Researcher: The target is a flavin reductase family protein from an unclassified Micromonospora, possibly one domain of it: MTGDELRASMRMFPTGVVAVTALAGLRPVGLVVGSFFSVSLHPAQVGFCIGISSTSWPLVRAAPHFAINVLAAGQQDVVAALSRPGSAKFAGVDWHASDGVPVIDGVLACLECIPAAEHQAGDHRIVVAGVRRARVLRRADPLVFHQRRFATVAEAGHDAGHGTGGGGEVRLHRL

The starting design is a 64-residue minibinder: MSEFEKKYAPPAKSEDFKDPGIQAMYFAYLYEKKGLTPEQLRRLAERYGYAEPLEEYLRDVLSN

Predicted starting complex, target first:
């Protein structure tokens, strides 16, 4: 089994999109990730995966704490911006500082985090973060990434098409 | 550098952009949100050194 075969299969698994952000002094730093998951309620912990070559993660980790921003449908411009290097990443991104972390305007939720553990797993590392504060900021549709496309969600139509003809119990809306 | 390249070119030295997940999302942004044509995307990819991952992306999205 090759890495290309694994990526082909994993494209079928929809993810959200989050931005991991911190302040280096007064300067915002961060990156986007799709591999984001809950880990524990007691203690409150979440997890995400970071490529081992990331230059943004070391900057985020060096901060006293960081934020995880759950992106909403229509925030693809944030994804593109955070793909840029260094200080250019936040040019044109609307954000504000809250309790010493950058919060991107318009996101659905913000989790204020500290690192708890890191595990190297081949070409990525799994980061487990303790959640100090979690806030729902806006109730709106999420930014989803699935089959190499941005999407969102809709309520399942019980009599909507089947998986081969129009979906099943949950449908994705392409953006 | 054209205005087009200034606006849409990813940074050549960004290590974050080497991540296949970030690449795929950036291509989806350019193709679907910004409406770049496959020819425009190929021109960028050739200029900035990501032609192979772009062709993989285009194969998936154009064959659907």
């Amino acid at each position: 089994m090759t890495g290309d075969e694994l990526r082909a299969s994993m494209r079928m698994f929809p993810t959200g999109v989050v931005a991991v952000t911190a302040l280096a002094g007064l300067r915002p730093v961060g990156l986007v990730v799709g591999s984001f998951f809950s880990v524990s309620l007691h203690p409150a912990q979440v997890g995400f995966c970071i490529g081992i070559s990331s230059t943004s993660w070391p900057l985020v980790r060096a901060a006293p704490h960081f934020a995880i921003n759950v992106l909403a449908a229509g925030q693809q411009d944030v994804v593109a911006a955070l793909s840029r290097p260094g200080s250019a990443k936040f040019a044109g991104v609307d954000w504000h500082a809250s309790d010493g972390v950058p919060v991107i305007d318009g996101v659905l939720a913000c989790l204020e985090c500290i690192p708890a553990a890191e595990h190297q797993a081949g070409d990525h590392r799994i980061v487990v973060a303790g959640v100090r504060r979690a806030r729902v900021l806006r109730r709106a549709d999420p930014l989803v990434f699935h089959q190499r496309r941005f999407a969102t969600v809709a309520e399942a139509g019980h009599d909507a098409g089947h998986g081969t003809g129009g979906g099943g119990e949950v449908r994705l809306h392409r953006l | 550098m054209s205005e087009f390249e200034k606006k849409y070119a990813p940074p050549a030295k960004s290590e974050d952009f080497k991540d296949p997940g970030i690449q795929a999302m950036y291509f989806a942004y350019l193709y679907e949100k910004k409406g770049l044509t496959p020819e425009q995307l190929r021109r960028l990819a050739e200029r900035y050194g990501y032609a192979e991952p772009l062709e993989e992306y285009l194969r998936d999205v154009l064959s659907n």

Where does it sit?

Modeller: Its helix 2 lies against the target's hydrophobic Val17, Val79, Ala80, Phe145 and Phe150. Helix 4 faces target Arg7, Arg11 and Arg148, while helix 1 and the following loop reach target Pro85 and Ser54 to Ser56. However plausible, all the structures and binding effects here are computed, not measured.

Researcher: The first round is Lys33Arg, in helix 2, where lysine hydrogen-bonds to the backbone of target Gly74. Should I expect binding to hold or shift?

Modeller: To hold, by prediction, so the starting design remains the current lead. Arginine instead rests on target Gln76 and forms a salt bridge with Asp77, apparently an even trade.

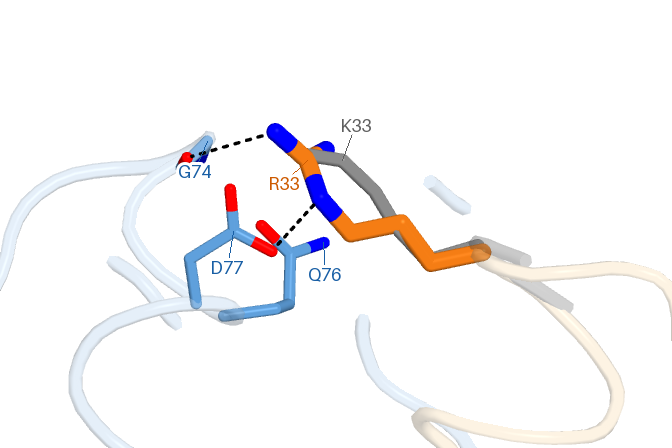
Lys33Arg, with the old side chain gray, the new one orange, and target Gly74, Gln76 and Asp77 blue. Dashes in these pictures mark polar contacts in a single prediction; the text goes by what most predictions agree on, which may be fewer bonds.

Researcher: Evaluate Ala28Ile with Val61Asp. Ala28, in helix 2, touches target Phe145 and Phe150; Val61, in helix 4, hydrogen-bonds through its backbone to target Arg149. Better, worse or equivalent?

Modeller: A far worse predicted binder, with no reliable placement on the target. Isoleucine may crowd the aromatic rings, though this round cannot separate the changes.

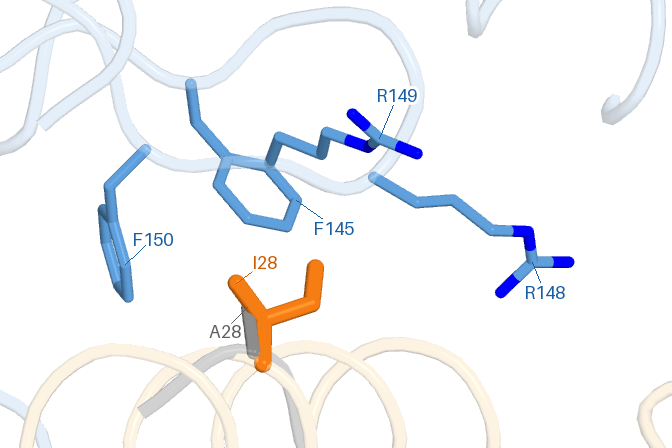
Ala28Ile laid onto the earlier pose, beside target Phe145 and Phe150.

Researcher: Is Val61Tyr, at that same backbone contact with target Arg149, good or bad news?

Modeller: Bad news: predicted binding suffers. Tyrosine keeps the bond, lies against target Arg148 and Arg149, and hydrogen-bonds to Arg174. These added contacts don't explain the decline.

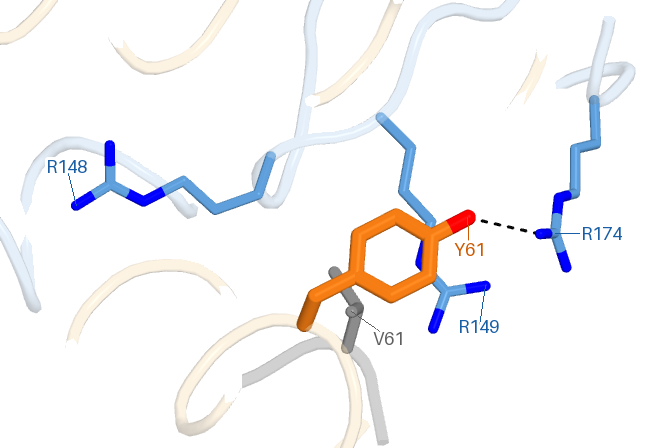
Val61Tyr with target Arg148, Arg149 and Arg174.

Researcher: Would Ser14Ile with Tyr57Glu alter binding? The loop serine touches target Pro85, and the helix 4 tyrosine rests on target Arg148.

Modeller: It is predicted to alter it, much for the worse, leaving no dependable bound structure. Losing an aromatic face against arginine could matter, as could a bulkier loop residue.

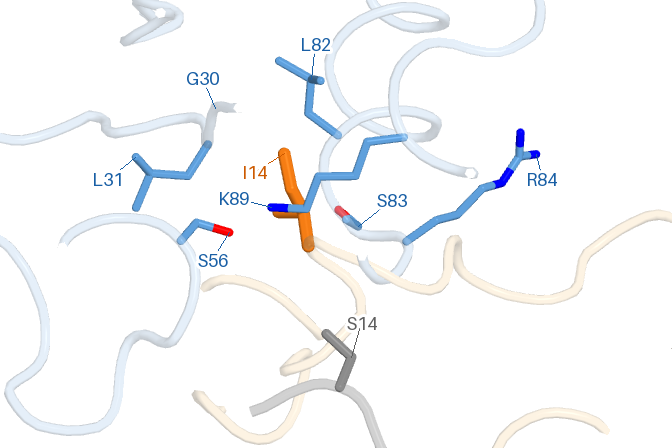
Ser14Ile laid onto the earlier pose, near target Ser83, Arg84 and Lys89.

Researcher: How does Ala28Val alone rate, where alanine meets target Phe145 and Phe150?

Modeller: Far worse in the prediction, which finds no convincing complex. The likely reading is that a methyl group fits against those rings, while branched valine or isoleucine does not. Both also favor a helix less than alanine does.

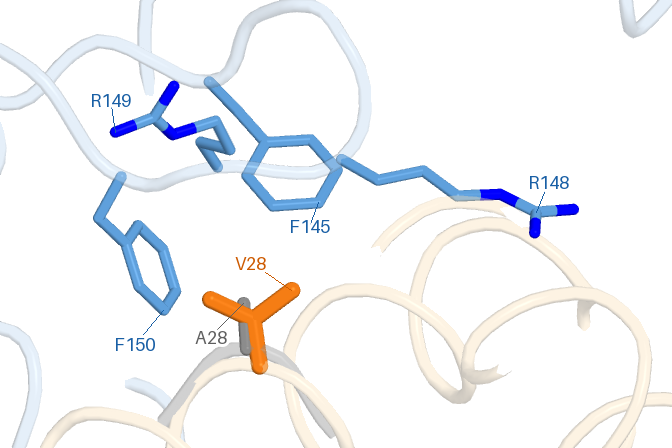
Ala28Val with target Phe145 and Phe150.

Researcher: What's the news on Pro11Tyr with Ala24Tyr? Pro11, in helix 1, contacts target Arg84 and Pro85; Ala24, in helix 2, contacts target Phe145.

Modeller: Expected binding suffers, and the binder's position becomes uncertain. One or both tyrosine rings may be too large for the space.

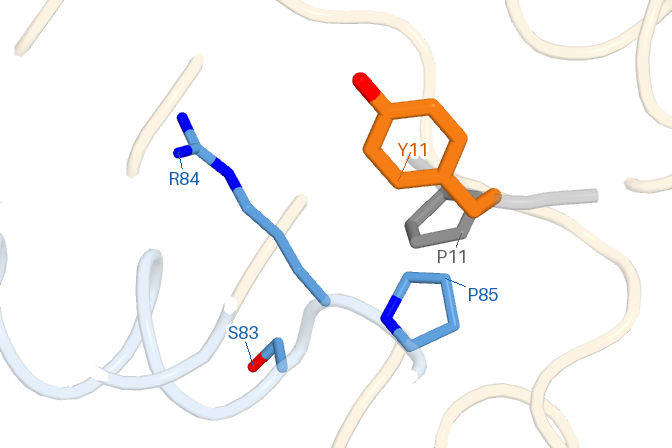
Pro11Tyr with target Ser83, Arg84 and Pro85.

Researcher: Met25, in helix 2, nestles among target Val17, Val79, Phe145 and Phe150. Does Met25Ser leave binding intact or move it?

Modeller: It moves predicted binding sharply down, and no trustworthy pose emerges. Short, polar serine probably cannot fill the hydrophobic hollow that flexible methionine occupies.

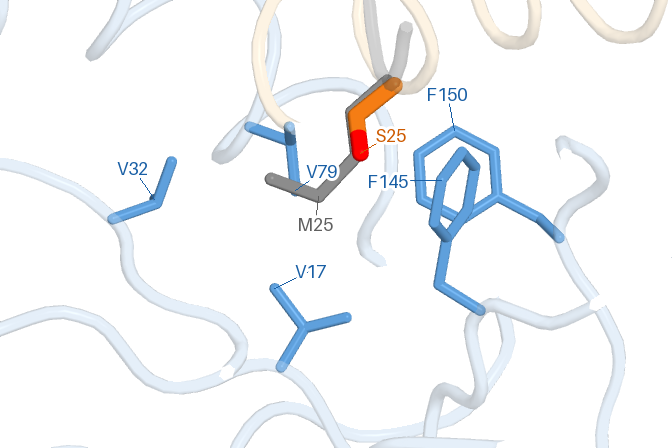
Met25Ser laid onto the earlier pose, among target Val17, Val79, Phe145 and Phe150.

Researcher: Evaluate Asp16Glu. This loop aspartate hydrogen-bonds to target Ser54 and Ser56 and pairs with target Lys89.

Modeller: About equivalent, as modelled, and not adopted. Glutamate gives up target Ser54 and Lys89 but leans on Ser56, bonding to its side chain and backbone, which may compensate.

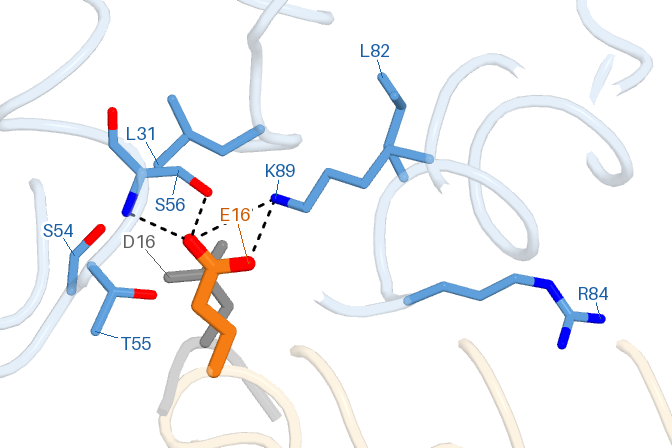
Asp16Glu with target Ser54, Ser56 and Lys89.

Researcher: Is Lys33Arg with Tyr57Phe good or bad news? The old residues contact target Gly74 and Arg148, respectively.

Modeller: Neutral news for predicted binding, so the starting design is still the current lead. Arginine again reaches target Gln76 and Asp77, and phenylalanine stays against target Arg148, though binder Val61 loses its backbone bond. The tyrosine's hydroxyl seems dispensable.

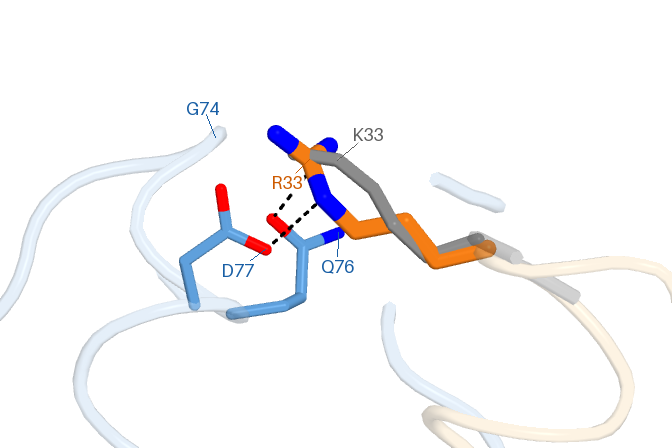
Lys33Arg with target Gly74, Gln76 and Asp77.

Researcher: Should I expect Pro11Val with Ala24Asp to shift binding? Proline sits against target Arg84 and Pro85, alanine against target Phe145.

Modeller: Yes, for the better, the prediction says, and this becomes the current lead. Valine touches target Ser83 and Pro85. Aspartate keeps target Phe145 and adds salt bridges to Arg7 and Arg148, while binder Lys33 loses its bond to target Gly74. Matching that positive patch plausibly helps, but neither change is tested alone.

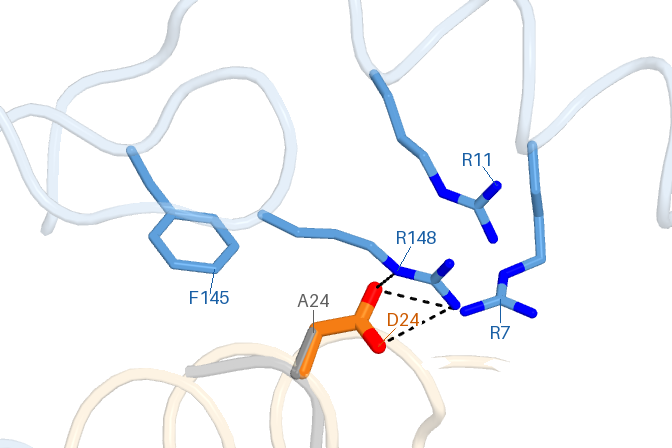
Ala24Asp with target Arg7, Arg11, Phe145 and Arg148.

Researcher: Pro10, in helix 1, has no steady target contact. Is Pro10Asp better, worse or equivalent?

Modeller: A better predicted binder, and the new current lead. Aspartate settles against target Pro85. Binder Met25 gains contact with target Val32, while binder Glu32 loses its salt bridge to target Arg149. Replacing rigid proline may let the binder reseat, though the contacts give no clear cause.

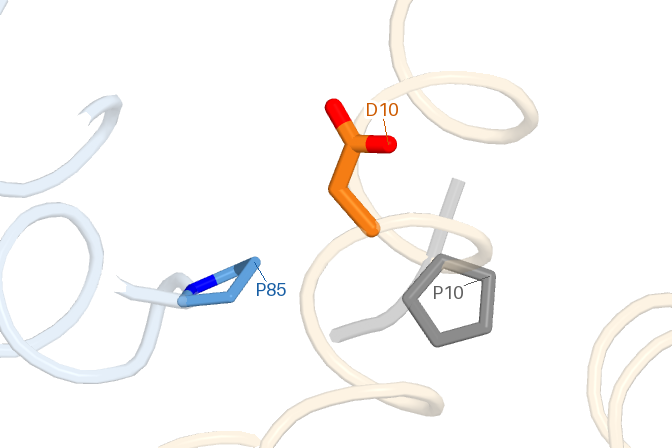
Pro10Asp beside target Pro85, with the old binder laid onto the new pose.

Researcher: And the news on Tyr29Ser? This helix 2 tyrosine covers target Gln76, Asp77 and Ala80, hydrogen-bonding to Asp77.

Modeller: Computed binding suffers badly. Serine touches target Ala80 and Phe150 but loses Gln76 and Asp77, and binder Met25 slips off target Phe150. Tyrosine probably supplies both the broad surface and the reach to bond across that target helix.

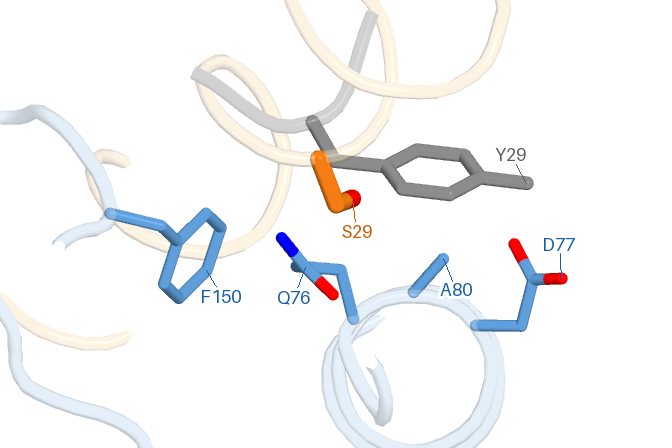
Tyr29Ser with target Gln76, Asp77, Ala80 and Phe150.

Researcher: Would Glu15Asn with Glu32Val preserve binding or alter it? Glu15, in the loop, touches target Thr55. Glu32, in helix 2, lies along target Arg149 and bonds to the backbone of target Phe150.

Modeller: Alter it, with a large predicted loss. Asparagine retains target Thr55, whereas valine merely grazes target Leu175. That suggests the lost contacts at binder position 32 are responsible, without proving it.

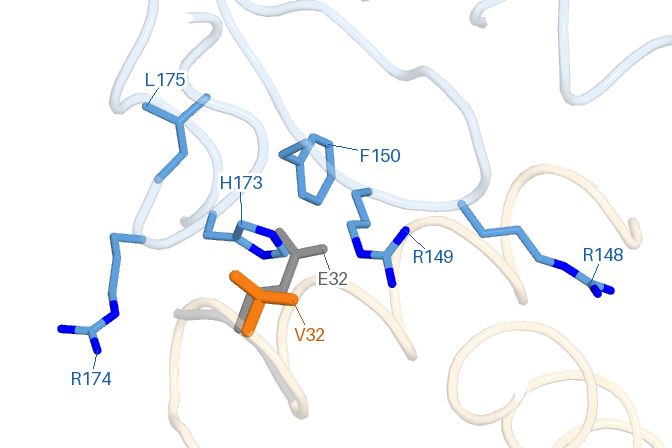
Glu32Val with target Arg149, Phe150 and Leu175.

Researcher: Evaluate Ile22Leu with Glu32Asp. Ile22, also in helix 2, only brushes target Val32 and Ser83, while the glutamate meets target Arg149 and Phe150.

Modeller: A better binder by prediction, carried forward as the current lead. Leucine hardly reaches the target, but aspartate forms a salt bridge with target Arg149. Elsewhere, binder Tyr57 gains a bond to target Arg148's backbone, and binder Asp16 loses target Lys89. The shorter acid may place its charge better, although leucine could contribute.

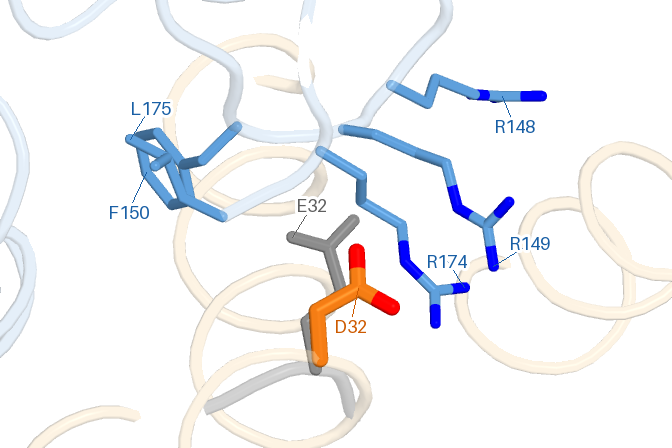
Glu32Asp with target Arg148, Arg149 and Phe150.

Researcher: Binder Asp10 now only skims target Pro85. Is Asp10Thr good or bad news?

Modeller: Neither: expected binding is about the same, and aspartate stays. Threonine rests against target Arg84 and Pro85, so a negative charge seems unnecessary here.

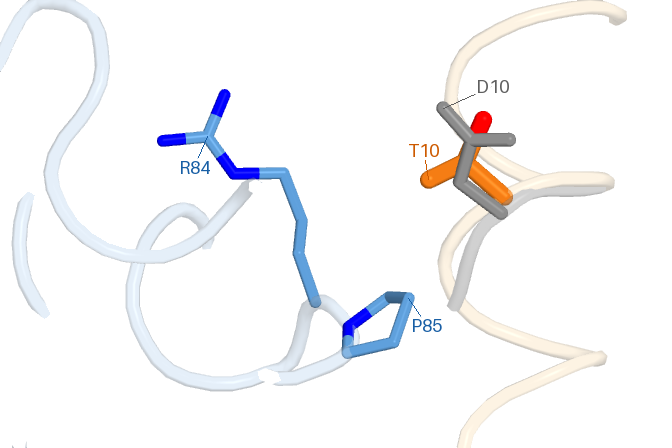
Asp10Thr with target Arg84 and Pro85.

Researcher: Should Asp10Lys with Glu56Pro leave binding intact or shift it? Asp10 has that faint contact, and Glu56, in helix 4, forms salt bridges with target Arg11 and Arg148.

Modeller: Shift it, far for the worse, as modelled. Lysine scarcely meets target Pro85, and proline touches target Arg148 but makes neither salt bridge. Lost charge pairing and a distorted helix are plausible causes, though lysine may share the blame.

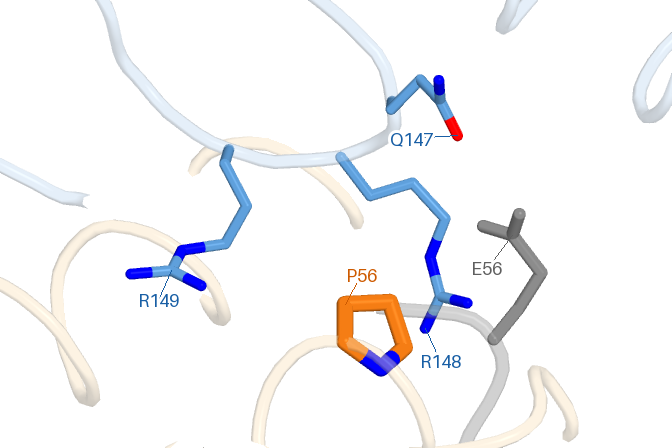
Glu56Pro near target Gln147, Arg148 and Arg149, with the old binder laid onto the new pose.

Researcher: Which design comes out best overall?

Modeller: The one carrying Pro10Asp, Pro11Val, Ile22Leu, Ala24Asp and Glu32Asp: MSEFEKKYADVAKSEDFKDPGLQDMYFAYLYDKKGLTPEQLRRLAERYGYAEPLEEYLRDVLSN

It is predicted to bind far better than the start, with a confidently modelled interface.

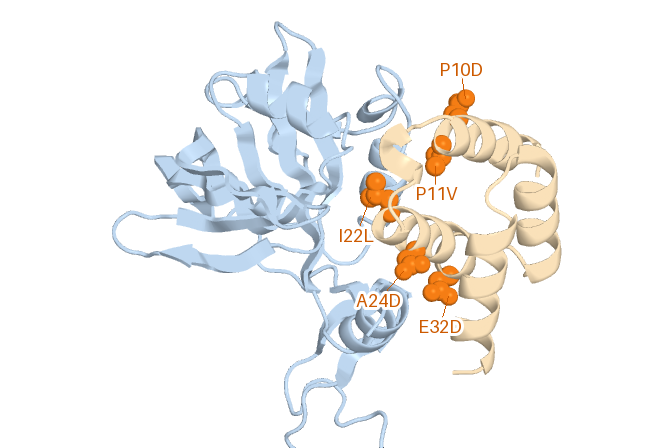
The final complex, with the target pale blue, the binder pale orange, and side chains that differ from the start as orange spheres.

Researcher: So what does this target want from a binder?

Modeller: The predictions favor a closely fitted helix 2: a long hydrophobic side chain like Met25 in the hollow, tiny Ala28 against the target's phenylalanines, and aromatic Tyr29 bonding to target Asp77. Around that core, they favor acids at binder positions 24, 32 and 56 facing the target's arginines, and a ring at 57, though that evidence comes from paired changes. Binder positions 10, 16 and 33 tolerate some polar alternatives.

They argue against branching at binder position 28, shrinking 25 or 29 to serine, and tyrosine at 61. Less certainly, they disfavor bulky rings at 11 or 24, a hydrophobic residue at 32, and proline at 56.